Antibody Fv variants against a bacterial molybdopterin synthase sulfur carrier subunit

The surface covered by this antibody Fv ran from a short helix near the target's N-terminus, across an exposed sheet and its loops, to the C-terminal tail. The target was a bacterial molybdopterin synthase sulfur carrier subunit. All structures and binding outcomes here were computed, and none was measured.

Target sequence: MAVKVIIPTALRQYTAGQSTVTVEGATVGEALQQLTAQHPEFGQQIFDAAGQLRSFVNIYRNDDDVRYLDGLQTTISDRDDLSIIPAIAGGL

Starting design: VH: QVQLVQSGAEVKKPGSSVKVSCKASGGSLRNYYIHWVRQAPGQGLEWIGRIIVRYGVTNYNQKFKGRATITADKSTSTAYMELSSLRSEDTAVYYCARADYDDDDFMNYWGQGTLVTVSS VL: QIQLTQSPSSLSASVGDRVTITCSASSSVGVDYWYQQKPGKAPKAWIYYATNLHSGVPSRFSGSGSGTDYTLTISSLQPEDFATYYCQQAGLLTSTFGGGTKVEIK

Predicted starting complex, target first:
Amino acid sequence: MAVKVIIPTALRQYTAGQSTVTVEGATVGEALQQLTAQHPEFGQQIFDAAGQLRSFVNIYRNDDDVRYLDGLQTTISDRDDLSIIPAIAGGL
Amino acid sequence: QVQLVQSGAEVKKPGSSVKVSCKASGGSLRNYYIHWVRQAPGQGLEWIGRIIVRYGVTNYNQKFKGRATITADKSTSTAYMELSSLRSEDTAVYYCARADYDDDDFMNYWGQGTLVTVSS
Amino acid sequence: QIQLTQSPSSLSASVGDRVTITCSASSSVGVDYWYQQKPGKAPKAWIYYATNLHSGVPSRFSGSGSGTDYTLTISSLQPEDFATYYCQQAGLLTSTFGGGTKVEIK
Repeated sequence: MAVKVIIPTALRQYTAGQSTVTVEGATVGEALQQLTAQHPEFGQQIFDAAGQLRSFVNIYRNDDDVRYLDGLQTTISDRDDLSIIPAIAGGL
Repeated sequence: QVQLVQSGAEVKKPGSSVKVSCKASGGSLRNYYIHWVRQAPGQGLEWIGRIIVRYGVTNYNQKFKGRATITADKSTSTAYMELSSLRSEDTAVYYCARADYDDDDFMNYWGQGTLVTVSS
Repeated sequence: QIQLTQSPSSLSASVGDRVTITCSASSSVGVDYWYQQKPGKAPKAWIYYATNLHSGVPSRFSGSGSGTDYTLTISSLQPEDFATYYCQQAGLLTSTFGGGTKVEIK
């Protein structure tokens, strides 16, 4: 299933200037792995050296923050979009 | 067409707060970013922060951390910027600007500006 | 946070002149934008993604650059181009404007 991933402006240099990238995957984690496979430099911006999502990276499936769903195991369909939102969570 | 209409000019004393409103007429804010930018007399543009209205997520210029609060009310299609602990150097025209959901930093529509004057 | 240096701060040129304005960032940025502002008015969106003209912008305007250095060029200055031009560059969590370039027609 193809899902649209919306890329924040500051990271579009790492997705060949695209504001959206379409990838396949059954979960959020799989979609991000496909995105990283297509755009390795983008992957370096959102994952740390240990392969963990950086703390300032927030992922939304449609309207929902995936942290309050199943995290990277959150399921997705071709009706969904994913938004990558850089923000410092937790009130700084 | 969508227009951003801001609240009227305000005169404030040092130490007080101001809350400027920015209402989208003819459309919804839900799928947009709202930026706040100020311009002191004779000076350049200074970015204050933004809200991603769909998610309620904010980012701020560190210069205004702790003094600026950006919010949005989706039901009234209105965004707000509150600046506290005002001082004379906060005298400026305050603009709201809209960026499209997939083009989040390009401010393609601007409000008319709100003059905030801070004087004793 | 990104520091932007916009040069020159002001310039004066004749109708028909080629004008170049530069914007330099302290570190590499993702995207550069340009805005035109006339006295007493809100800024107008002008150039996006460093090179693309916003709707209604005359073709005598162009943008270029990458990395830390970007330019706005007016190939043949017209009287209506009297304005202040601002670059904007987006960081990951914040955005920044340059100091502006005031363009005056002789």

Binder residues carry the prefix HC or LC for the heavy or light chain, and residues without a prefix belong to the target. Numbering is sequential along each chain. Each round edited the best design so far, called the reference, and was compared with it.

Round 1 made the edits HC I52->V/LC G91->N. HC I52, in CDR-H2, lay against the target's I85, and LC G91, in CDR-L3, only grazed A10. Introduced into the binder, the pair left predicted affinity about the same, and the reference was unchanged. Both new residues kept those contacts, and HC V57 also settled against I85. Valine, one carbon shorter than isoleucine, seemed sufficient for this hydrophobic spot.

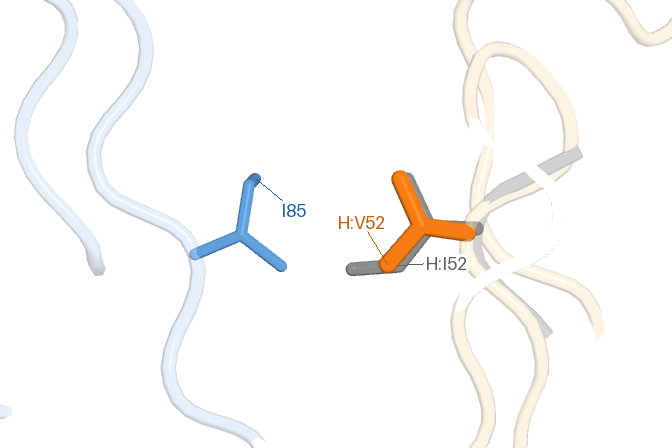
HC I52->V beside I85, with the old side chain in gray, the new one in orange and the target in blue. Dashes in these pictures mark polar contacts in a single prediction; only those that persist from model to model count as bonds in the text.

Round 2 tried HC R54->M/HC Y55->F in CDR-H2. The arginine formed a salt bridge with D63. The tyrosine rested on Y60, D63, S83 and I85 and hydrogen bonded to S83 and the backbone of N62. For predicted binding, the pair was very harmful. The variant could not be placed reliably on the target, so its contacts were unknown. Removing a charge and a hydroxyl together probably stripped this loop of its polar anchors, though the cost could not be divided between them.

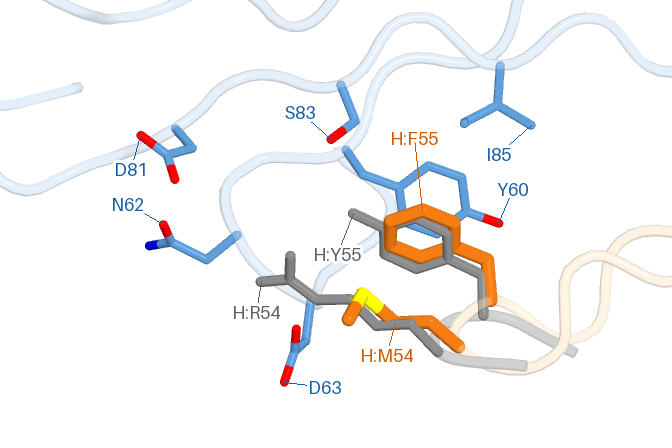
HC R54->M/HC Y55->F with target residues Y60, N62, D63, S83 and I85.

Round 3 combined HC Y33->A/HC R54->S. HC Y33, in CDR-H1, brushed I85, while HC R54 paired with D63. According to the prediction, this variant bound far worse than the reference. Neither small replacement held a contact. HC R30 also lost its salt bridge to D63, and HC D104 lost its hydrogen bonds to T9, which bonded to HC D103 instead. Such scattered changes suggested that the Fv had shifted once the two large side chains were gone.

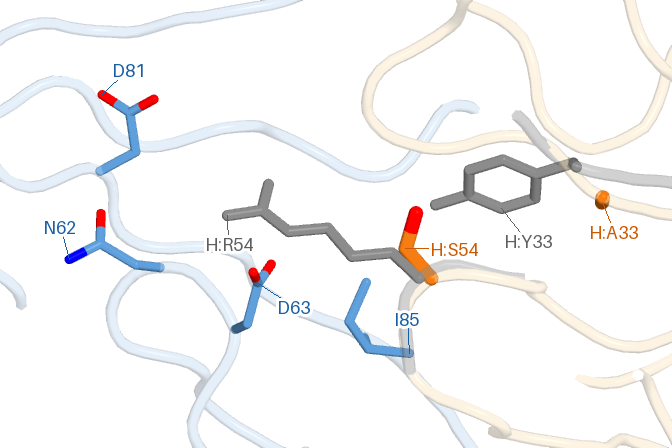
HC Y33->A/HC R54->S with target residues N62, D63, D81 and I85.

Round 4 tested HC N108->A/LC S28->H. HC N108, in CDR-H3, had no lasting contact with the target, and LC S28, in CDR-L1, just reached Q13. Together the edits gave a greatly improved predicted affinity, and the variant became the reference. The alanine stayed clear of the target, and the histidine still only skimmed Q13. Elsewhere HC V57 gained packing with I85 and LC Y49 with T9, while LC V31 left T9 and HC Y55 lost its contacts with N62 and D63. These exchanges did not explain so large a gain. An effect on loop shape was possible, and neither edit could be credited alone.

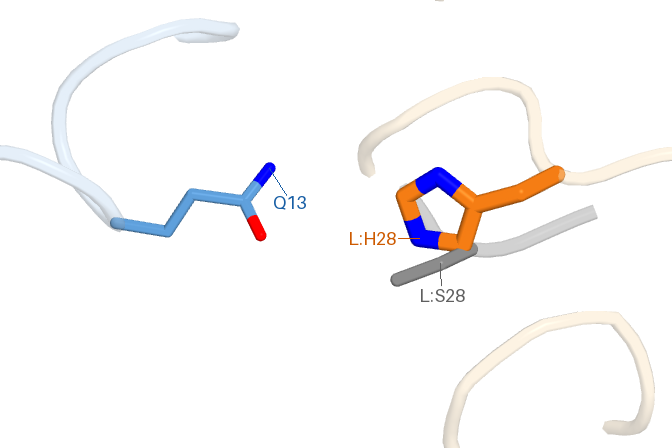
LC S28->H beside the target's Q13.

Round 5 introduced LC Y49->Q/LC L93->V. The tyrosine, in CDR-L2, leaned on T9, and the leucine, in CDR-L3, sat among F56, P86, A87 and I88. For modelled binding to the target, these edits were harmful. Glutamine hardly reached T9, and valine kept only P86 and A87. Reduced nonpolar packing at either site could have accounted for the drop.

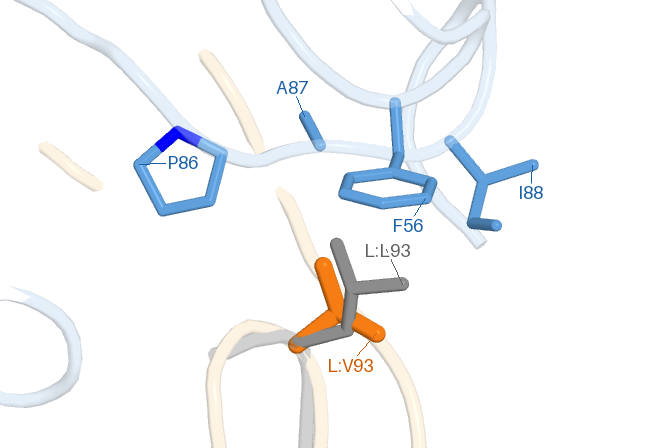
LC L93->V with target residues F56, P86, A87 and I88.

Round 6 made the single edit HC D104->A in CDR-H3. The aspartate nestled against T9 and hydrogen bonded to it through both side chain and backbone. The variant was predicted to bind far worse than the reference. Alanine kept only the bond made by its own backbone. HC V57 came away from Y60, and regained contacts from HC Y55 to N62 and HC Y101 to I6 did not compensate. T9 lay at the start of the helix, where exposed backbone amides and a threonine hydroxyl suit a carboxylate, which likely explained the value of the aspartate.

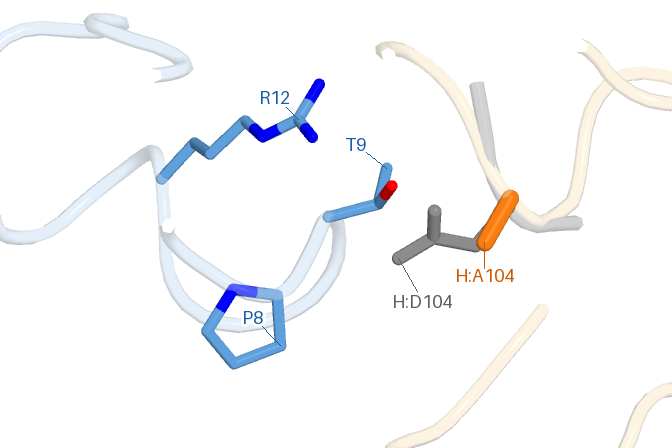
HC D104->A with target residues P8, T9 and R12.

Round 7 paired HC Y33->L/LC G91->R. In this reference HC Y33 had no stable contact, and LC G91 lightly touched A10. Once in the binder, the edits severely compromised predicted affinity, and no dependable model of the complex emerged. Arginine may have been too bulky for the space left by glycine, or the tyrosine may have supported neighboring loops.

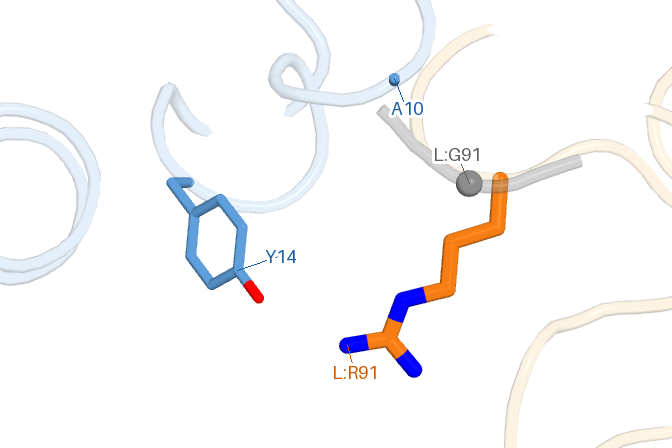
LC G91->R with target residues A10 and Y14.

Round 8 tried HC D104->E/LC G91->N, changing the aspartate bonded to T9 and the glycine near A10. The combination was detrimental to computed binding. Glutamate kept side-chain hydrogen bonds to T9 and added packing with P8, but the bond from its own backbone disappeared. Asparagine merely grazed A10. HC Y55 recovered N62 and D63, LC V31 recovered T9, and HC V57 left I85. The longer acid plausibly pushed the loop's backbone away from the helix.

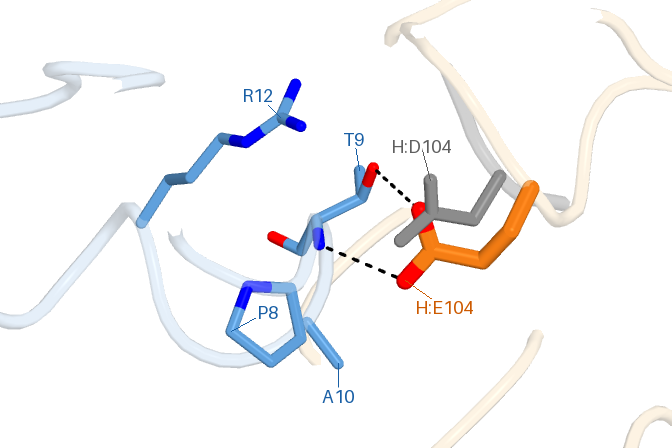
HC D104->E with target residues P8, T9, A10 and R12.

Round 9 made the edits HC I52->V/HC D102->N. HC I52 lay against I85, and HC D102, in CDR-H3, bonded to R12 through its backbone. By the prediction, this variant bound better than the reference, and it took the reference's place. Valine now only brushed I85, asparagine kept the bond to R12, and HC Y55 regained N62 and D63. Removing a charge from a run of four aspartates may have eased repulsion within the loop, although neither edit was tested alone.

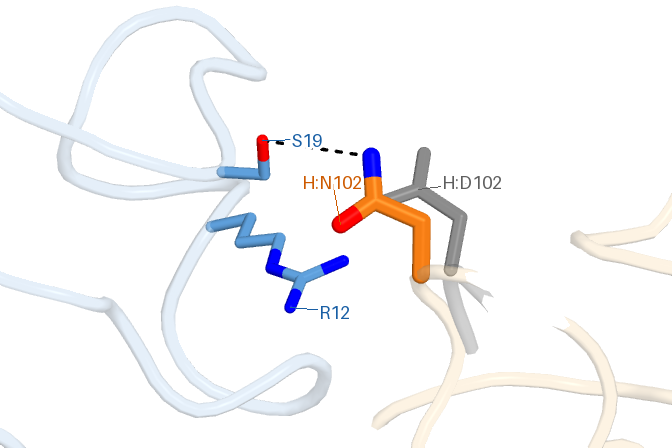
HC D102->N with target residues R12 and S19.

Round 10 tested HC N102->Y, at the residue whose backbone held R12. Placed in the binder, the edit compromised predicted affinity. Tyrosine kept that bond and reached I6 and T20, and LC H28 gained a hydrogen bond to Q13. However, LC Y49 parted from T9 and LC L93 from F56. Accommodating the ring apparently cost light-chain packing worth more than the added contacts.

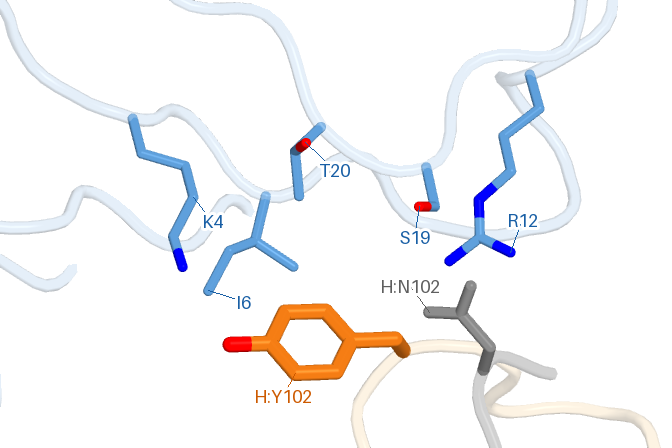
HC N102->Y with target residues I6, R12, S19 and T20.

Round 11 combined HC R30->K/HC V57->Y. The arginine, in CDR-H1, formed a salt bridge with D63, and the valine, in CDR-H2, contacted the target's Y60, I85 and G91. For predicted binding, the pair was highly damaging. Lysine made no lasting contact, and HC Y55 also drew back from D63. The new tyrosine hydrogen bonded to N58, Y60, D65 and R67 and packed as far as A87 and A89, while HC N59 bonded to the backbone of I88. The loosened hold on D63, or strain from fitting the larger ring, probably outweighed these additions.

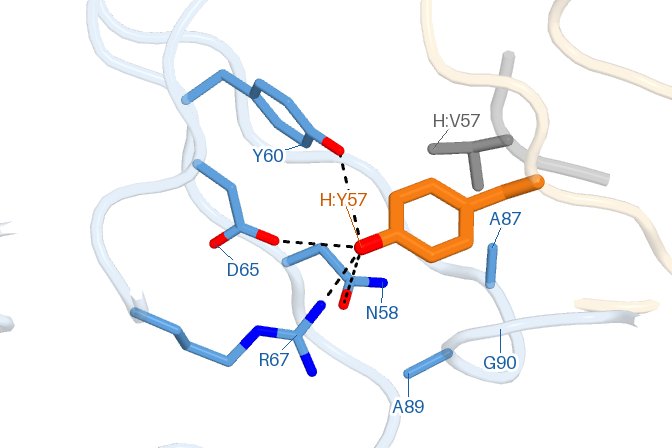
HC V57->Y with target residues N58, Y60, D65, R67, A87 and A89.

Round 12 introduced HC Y33->L/HC R54->Y. HC Y33 skimmed I85, and HC R54 was paired with D63. The prediction had this variant binding far worse than the reference. Its position on the target was too uncertain to read contacts from. Tyrosine could not supply the arginine's charge, which offered one likely cause, but the leucine may also have contributed.

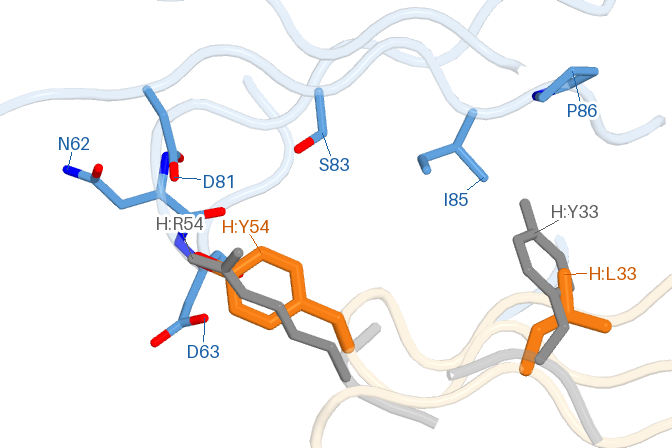
HC Y33->L/HC R54->Y laid onto the reference's pose, with target residues including N62, D63, S83 and I85.

Round 13 tried HC N102->Q/LC G30->Y. The asparagine's backbone bonded to R12, and the glycine, in CDR-L1, just reached Q13. With both edits introduced, predicted affinity was essentially conserved, and the reference stayed. Glutamine kept the backbone bond, and tyrosine lay against A10. A similar neutral amide seemed acceptable in CDR-H3, and the added ring brought no evident net benefit.

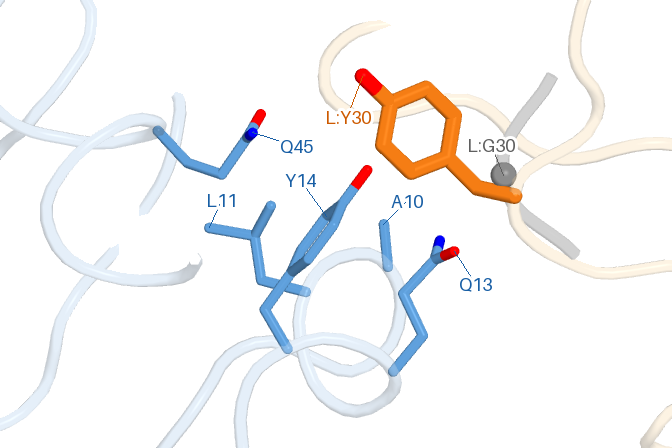
LC G30->Y with target residues A10, L11, Q13, Y14 and Q45.

Round 14 made the single edit HC M107->L, at a CDR-H3 position with no persistent target contact. For predicted binding, the edit was beneficial, and it was carried into the reference. Leucine made no lasting contact either, so the interface offered no explanation. The less flexible side chain may have steadied the base of the loop.

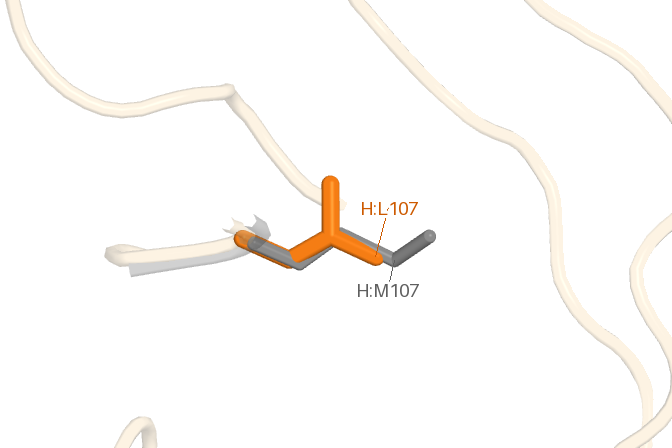
HC M107->L, with no target residue close enough to be drawn.

Round 15 tested HC D104->E alone, replacing the aspartate that packed against and hydrogen bonded to T9. According to the prediction, the variant bound worse than the reference. As in round 8, glutamate reached P8 and bonded to T9 but lost the bond from its own backbone. HC N102 also lost a hydrogen bond to S19, and LC L92 left A10. The site therefore appeared sensitive to side-chain length even when the charge was kept.

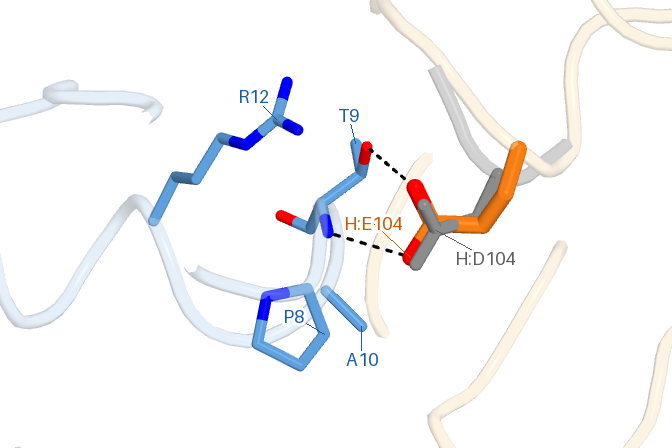
HC D104->E with target residues P8, T9, A10 and R12.

The best design overall came from round 14. It carried HC I52->V/HC D102->N/HC M107->L/HC N108->A/LC S28->H and was predicted to bind far better than the start, with a confidently modelled interface.

Final design: VH: QVQLVQSGAEVKKPGSSVKVSCKASGGSLRNYYIHWVRQAPGQGLEWIGRIVVRYGVTNYNQKFKGRATITADKSTSTAYMELSSLRSEDTAVYYCARADYNDDDFLAYWGQGTLVTVSS VL: QIQLTQSPSSLSASVGDRVTITCSASSHVGVDYWYQQKPGKAPKAWIYYATNLHSGVPSRFSGSGSGTDYTLTISSLQPEDFATYYCQQAGLLTSTFGGGTKVEIK

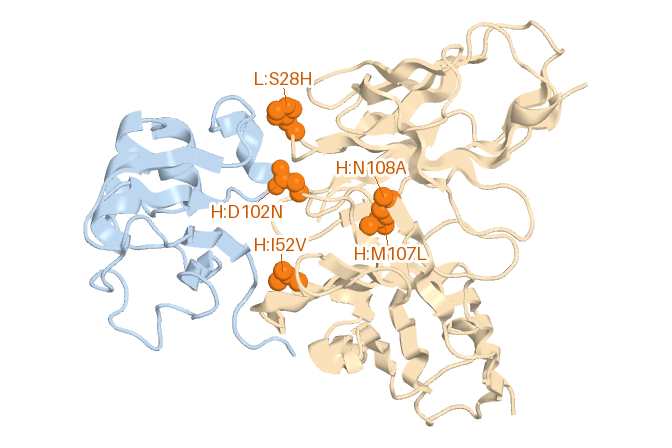
The whole final complex, with the target in pale blue, the binder in pale orange and the side chains that differ from the start as orange spheres.

Against this target, the predictions favored a binder that held three areas. Around the acidic D63 they favored arginines at HC 30 and HC 54, with HC Y55 supplying a ring over Y60 and I85 and hydrogen bonds to N62 and S83, although these positions were only edited in pairs. At the helix they favored aspartate at HC 104 against T9, flanked by LC V31 and LC Y49, and a neutral amide at HC 102, whose backbone held R12. Over the nonpolar surface leading into the tail they favored aliphatic side chains, with HC V57 on Y60 and I85 and LC L92 and LC L93 around F56 and P86, while HC N59 bonded to the backbone of P86.

Away from direct contact, the predictions favored leucine at HC 107, and alanine at HC 108 together with histidine at LC 28. They argued against shortening or lengthening HC D104 and against tyrosine at HC 102. They also disfavored every pair that replaced HC Y33, removed an arginine facing D63 or trimmed the light-chain packing. Extra contacts from new aromatic rings never came with better predicted binding.